Shaping a nanobody against a Synechococcus excisionase family protein

A binder at this site must cover nonpolar side chains while accommodating the polar and positively charged groups beside them. The target, an excisionase family protein from an unclassified Synechococcus, presents this mixture on helices and adjoining loops, and the binder is a 126-residue nanobody. Every structure here is a prediction, and every outcome is scored from those structures rather than measured.

Target sequence: MSTTTPGLWVSTQHMAELLGIHRVTLQRLKKGGFFRGGHHFRMANPLAPRSNTVWHQQGVLLRVDTP

Starting nanobody: QVQLQESGGGLVAAGGSLRLSCAASGNITIDNLMGWYRQAPGKERELVASIIGNIIRVYADSVKGRFTISRDNAKNTVYLAMASLKPEDTAVYYCAASDDNEEGYIMDDEASYDYWGQGTQVTVSS

Numbering runs sequentially along each chain, not by an antibody scheme. Initially, the binder's CDR1 meets target H22 and T25, its CDR2 covers a hydrophobic patch around target L19, L29 and F34, and its CDR3 lies along target R28, K31 and G32. Each trial mutates the reference, the best design so far, and is compared with it.

Trial 1, I106P, is expected to reduce affinity greatly. In CDR3, I106 rests against target G32, whereas the proline variant cannot be placed reliably. Proline restricts the backbone and removes an amide hydrogen, which may distort this part of the loop.

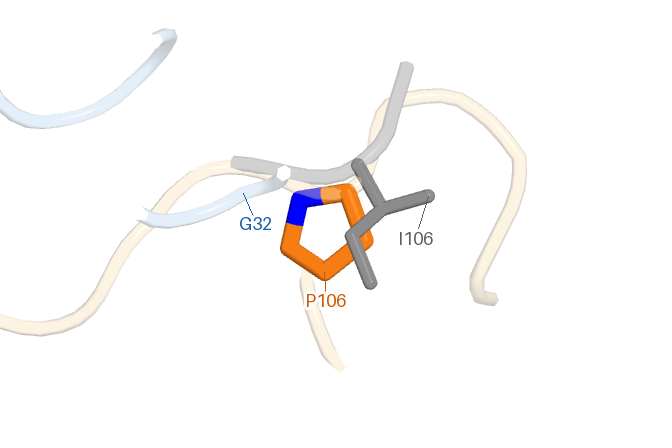
I106P beside target G32, with the old side chain gray, the new one orange and target residues blue. Throughout, dashed lines are the polar contacts of just the one model drawn; the text counts only contacts that most of the models share.

With N101V in trial 2, the modelled interface deteriorates. The backbone of CDR3 residue N101 hydrogen-bonds to target R28, and the variant has no dependable pose. Valine keeps the same backbone groups, so the cause may be indirect, perhaps a changed loop conformation.

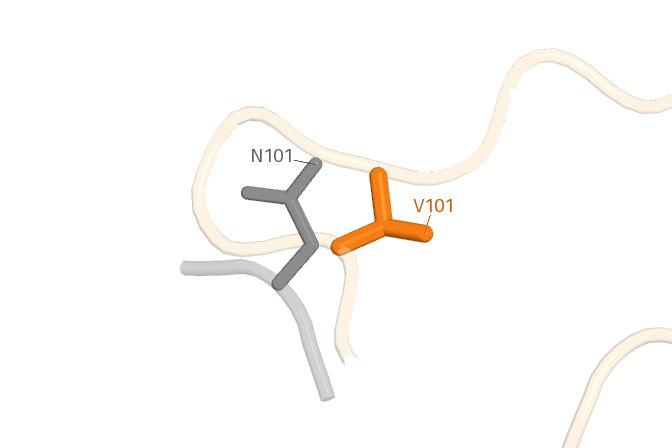
N101V, with no target residue near enough to be drawn.

Trial 3, I56M+D100N, is far inferior by the score. I56 in CDR2 contacts target L19, I21, L29, F34 and V64, while D100 in CDR3 forms a salt bridge with target R28. The variant's placement is uncertain. A more flexible side chain in the hydrophobic patch or the lost charge could be responsible.

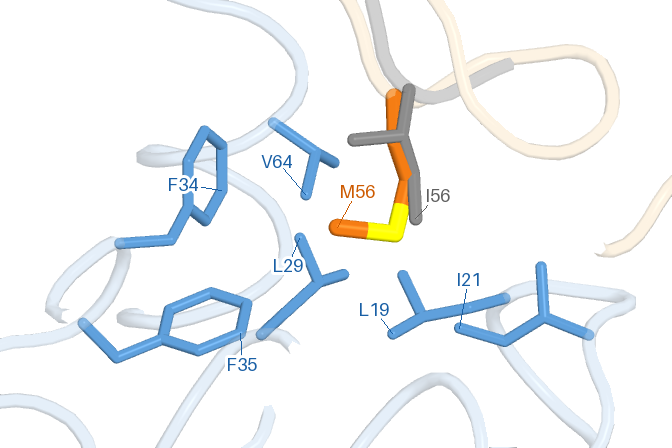
I56M among target L19, I21, L29, F34 and V64.

D31K, in trial 4, is expected to reduce affinity. In CDR1, D31 touches target H22 and T25, hydrogen-bonding to the backbone of the former and to the latter. Lysine yields no trustworthy pose, plausibly because its positive amine cannot accept hydrogen bonds as a carboxylate does.

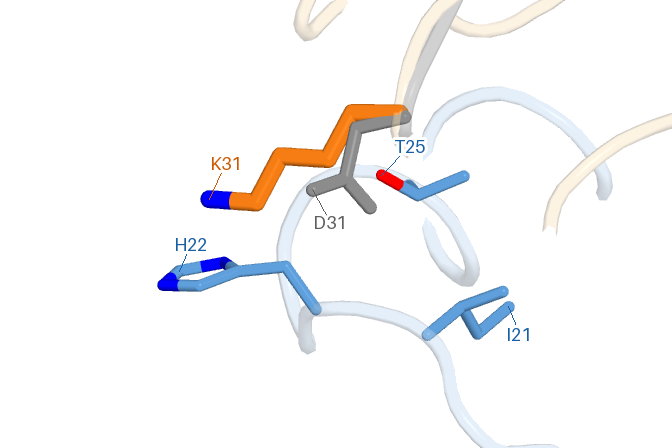
D31K laid onto the earlier design's pose, near target I21, H22 and T25.

The modelled interface deteriorates sharply in trial 5, with I56Y+V58F. In CDR2, I56 occupies the hydrophobic patch and V58 only grazes target F34. With both aromatic, the binding arrangement is unresolved. Crowding is a reasonable inference, though neither ring is tested alone.

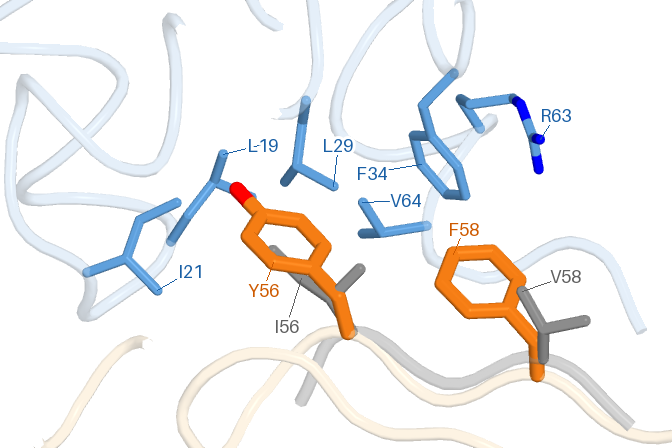
I56Y+V58F laid onto the earlier design's pose, by target L19, I21, L29, F34 and V64.

Trial 6 combines D31G+G104D and scores far below the reference. Glycine removes the side chain that bonds to target H22 and T25, while aspartate adds bulk where G104 in CDR3 skims target R28, K31 and G32. No reliable complex emerges, and either mutation could account for that.

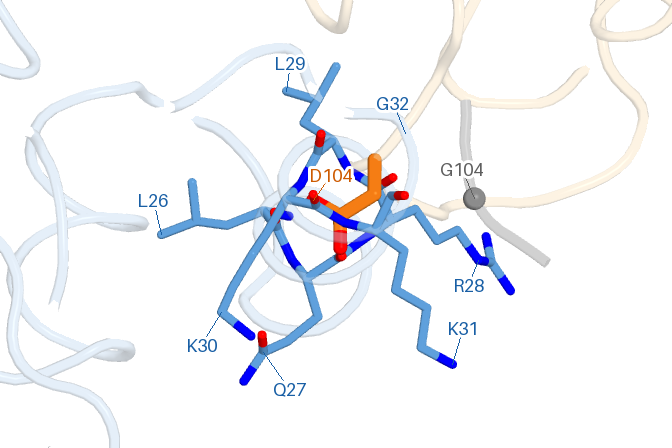
G104D laid onto the earlier design's pose, beside target R28, K31 and G32.

For I30G+N101W, trial 7, a large reduction in affinity is expected. I30 in CDR1 lightly brushes target G20, and the N101 backbone bonds to target R28. The variant cannot be positioned with confidence. Glycine may loosen CDR1, or tryptophan may disturb CDR3.

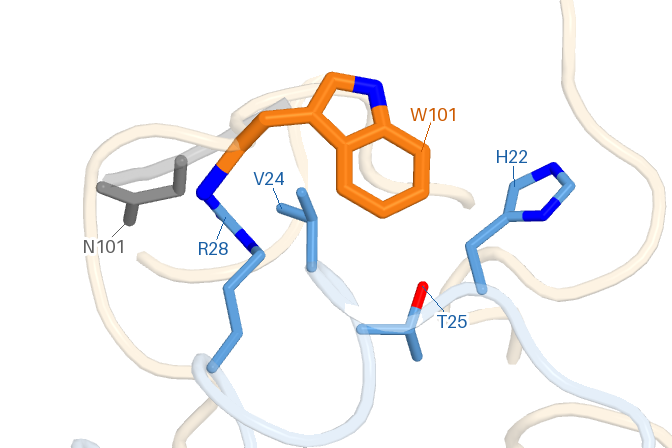
N101W near target H22, V24, T25 and R28.

In trial 8, D31E+E103D is expected to enhance affinity, and the pair enters the reference. E31 keeps hydrogen bonds to the target's H22 backbone and T25, adds another to H22, and lies against I21 and H22 instead of H22 and T25. CDR3 position 103 only grazes target K31 before and after. Elsewhere, binder D100 gains contact with target R28, while the N101 backbone bond and one Y105 hydrogen bond to that arginine disappear. Glutamate's longer reach may help, but this trial cannot divide the credit.

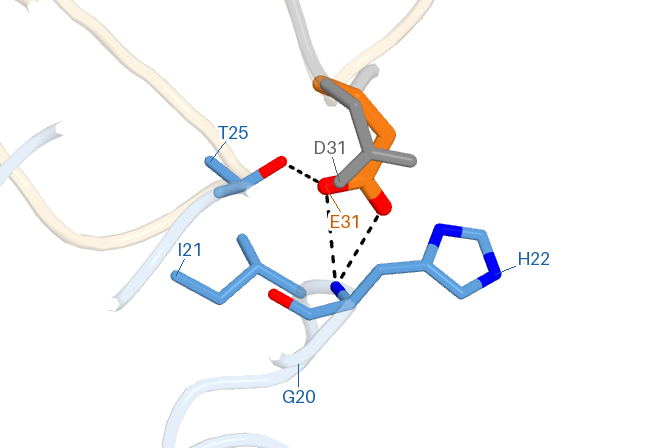
D31E beside target G20, I21, H22 and T25.

The modelled interface improves with I52V in trial 9, and this mutation is carried forward. In CDR2, I52 touches target T25 and L29; valine touches only L29, which binder Y105 now also contacts. Removing one carbon may let the two loops settle more closely around this leucine.

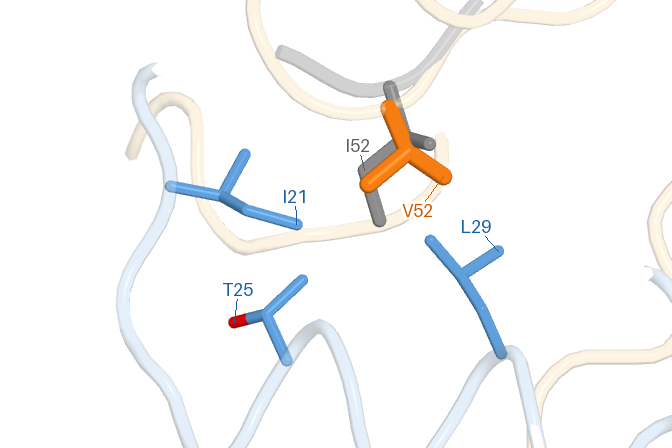
I52V near target I21, T25 and L29.

Trial 10, Y59R, is markedly inferior by the score. Y59 in CDR2 has no consistent target contact in the reference, yet the arginine variant lacks a credible pose. The contacts do not explain this result.

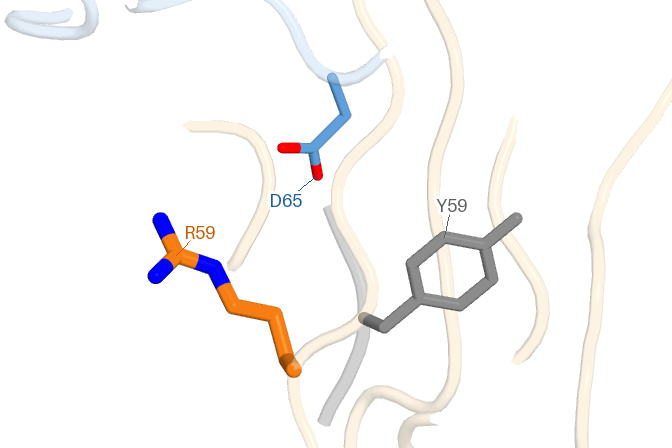
Y59R laid onto the earlier design's pose, near target D65.

E102A, in trial 11, is superior by the score and joins the reference. In CDR3, E102 has only marginal contact with target R28, whereas A102 hydrogen-bonds to it through the backbone. The small side chain may allow a more favorable main-chain position, even at the cost of an acid near a basic surface.

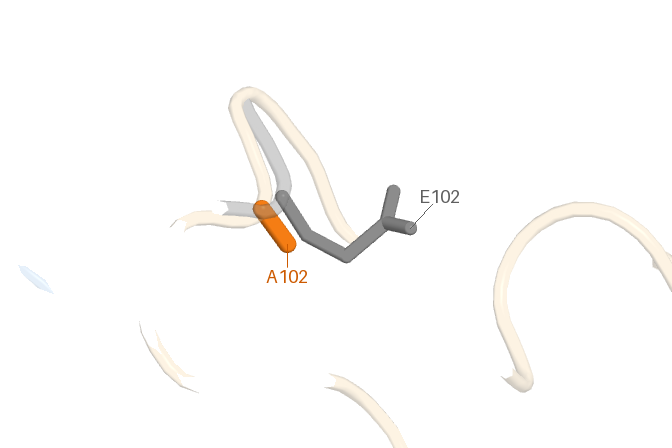
E102A, with no target residue within drawing distance.

Trial 12, V52A+Y105F, is expected to reduce affinity substantially. Both original residues contact target L29, and Y105 in CDR3 also lies against target R28 and shares a backbone-to-backbone hydrogen bond with it. The variant's pose is uncertain. Alanine may be too small to cover the leucine, or the tyrosine hydroxyl may matter; the two effects are not separated.

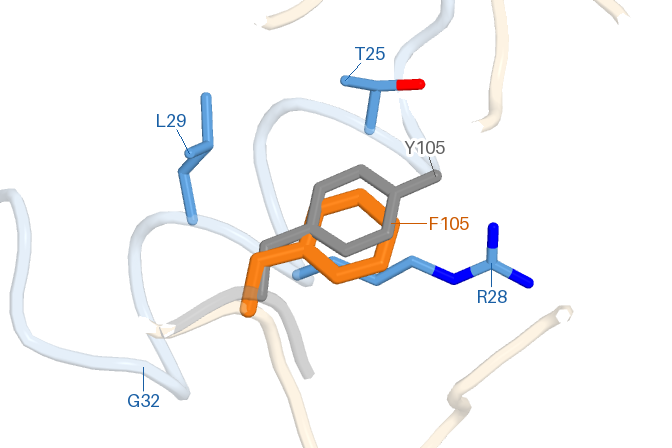
Y105F beside target T25, R28, L29 and G32.

The reversion E31D in trial 13 makes the modelled interface deteriorate. Aspartate retains the hydrogen bonds to the target's H22 backbone and T25, but trades contact with I21 for contact with T25. This isolates position 31 and favors glutamate in the present background, probably for its extra reach.

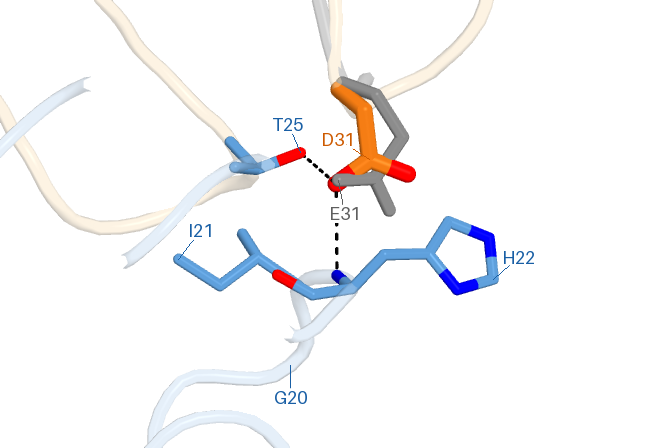
E31D next to target G20, I21, H22 and T25.

With G53A in trial 14, expected affinity falls steeply. Glycine and alanine at this CDR2 position both just brush target I21, but neighboring binder V52 loses its contact with target L29. The added methyl group may shift a loop that depends on glycine's small size or backbone freedom.

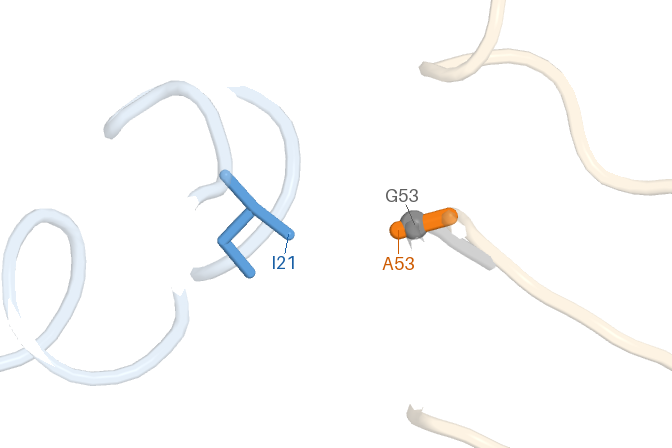
G53A beside target I21.

Trial 15, G53N, is also far inferior by the score. The light contact of G53 with target I21 gives way to a complex that cannot be modelled reliably. Together with alanine, this suggests little tolerance for a side chain here, polar or not.

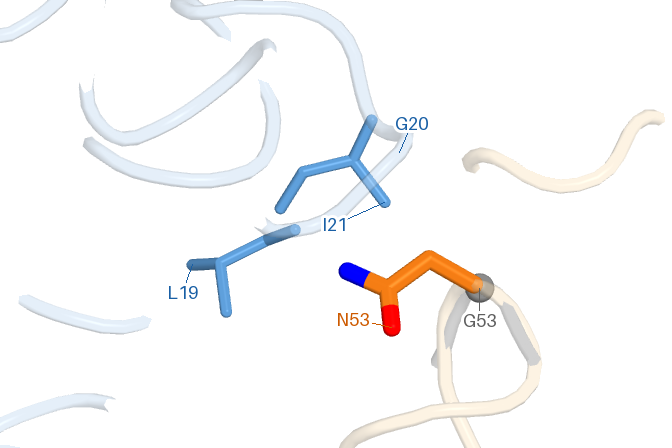
G53N laid onto the earlier design's pose, by target L19, G20 and I21.

Y105M, in trial 16, is expected to reduce affinity. Methionine preserves the backbone bond with target R28 and the contacts with R28 and L29, and binder I56 gains contact with target I21. These contacts do not explain the decline, although a flexible chain may cover the surface less well than tyrosine does.

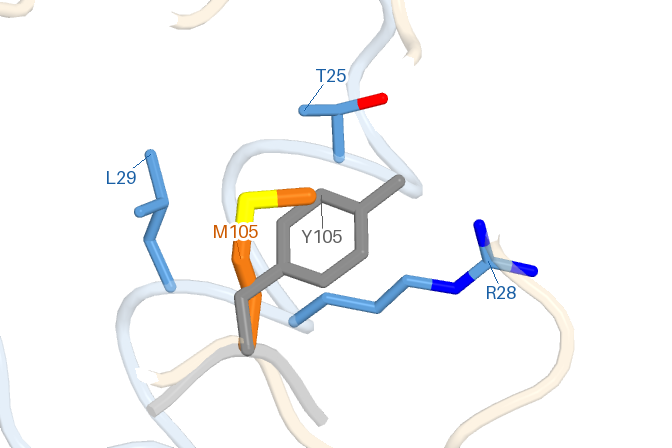
Y105M near target T25, R28 and L29.

In trial 17, E31Y makes the modelled interface deteriorate severely. E31 contacts target I21 and H22 and hydrogen-bonds to the H22 backbone and T25, whereas the tyrosine variant has no well-defined placement. A bulky neutral ring seems a poor substitute for the carboxylate.

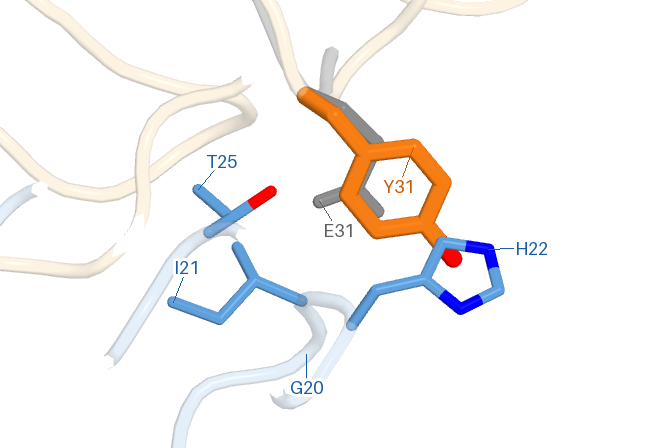
E31Y laid onto the earlier design's pose, among target G20, I21, H22 and T25.

The best design overall carries D31E+I52V+E102A+E103D. It is far superior to the start by the score, and its interface is predicted with confidence.

Final nanobody: QVQLQESGGGLVAAGGSLRLSCAASGNITIENLMGWYRQAPGKERELVASIVGNIIRVYADSVKGRFTISRDNAKNTVYLAMASLKPEDTAVYYCAASDDNADGYIMDDEASYDYWGQGTQVTVSS

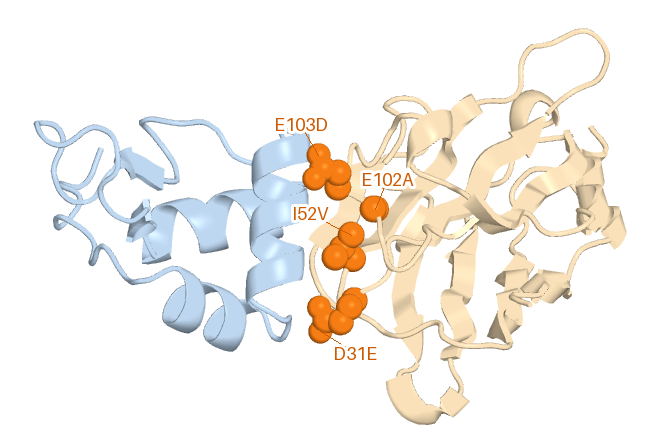
The whole final complex, with the target pale blue, the binder pale orange and side chains that differ from the start as orange spheres.

For this target, the predictions favor an acid at binder position 31, preferably glutamate, to accept hydrogen bonds from target H22 and T25. They favor compact nonpolar side chains over the hydrophobic patch: binder V52 against target L29, I55 and I56 over target L19 and V64, and I56, V58 and M107 around target F34. Binder G53 is best kept, as is Y59, which meets target P67 in the final model.

Along the basic helix, the favored CDR3 bonds to target R28 through the backbone at D100, A102 and Y105, with the tyrosine also covering target R28 and L29. Binder I106 rests on target G32, and D103 forms a salt bridge with target K31 in the final model, though its own benefit is untested. The predictions disfavor lysine or tyrosine at binder position 31, alanine or asparagine at 53, arginine at 59, valine at 101, methionine at 105 and proline at 106. Larger or more flexible residues at 56 also warrant caution, although they are tried only alongside other mutations.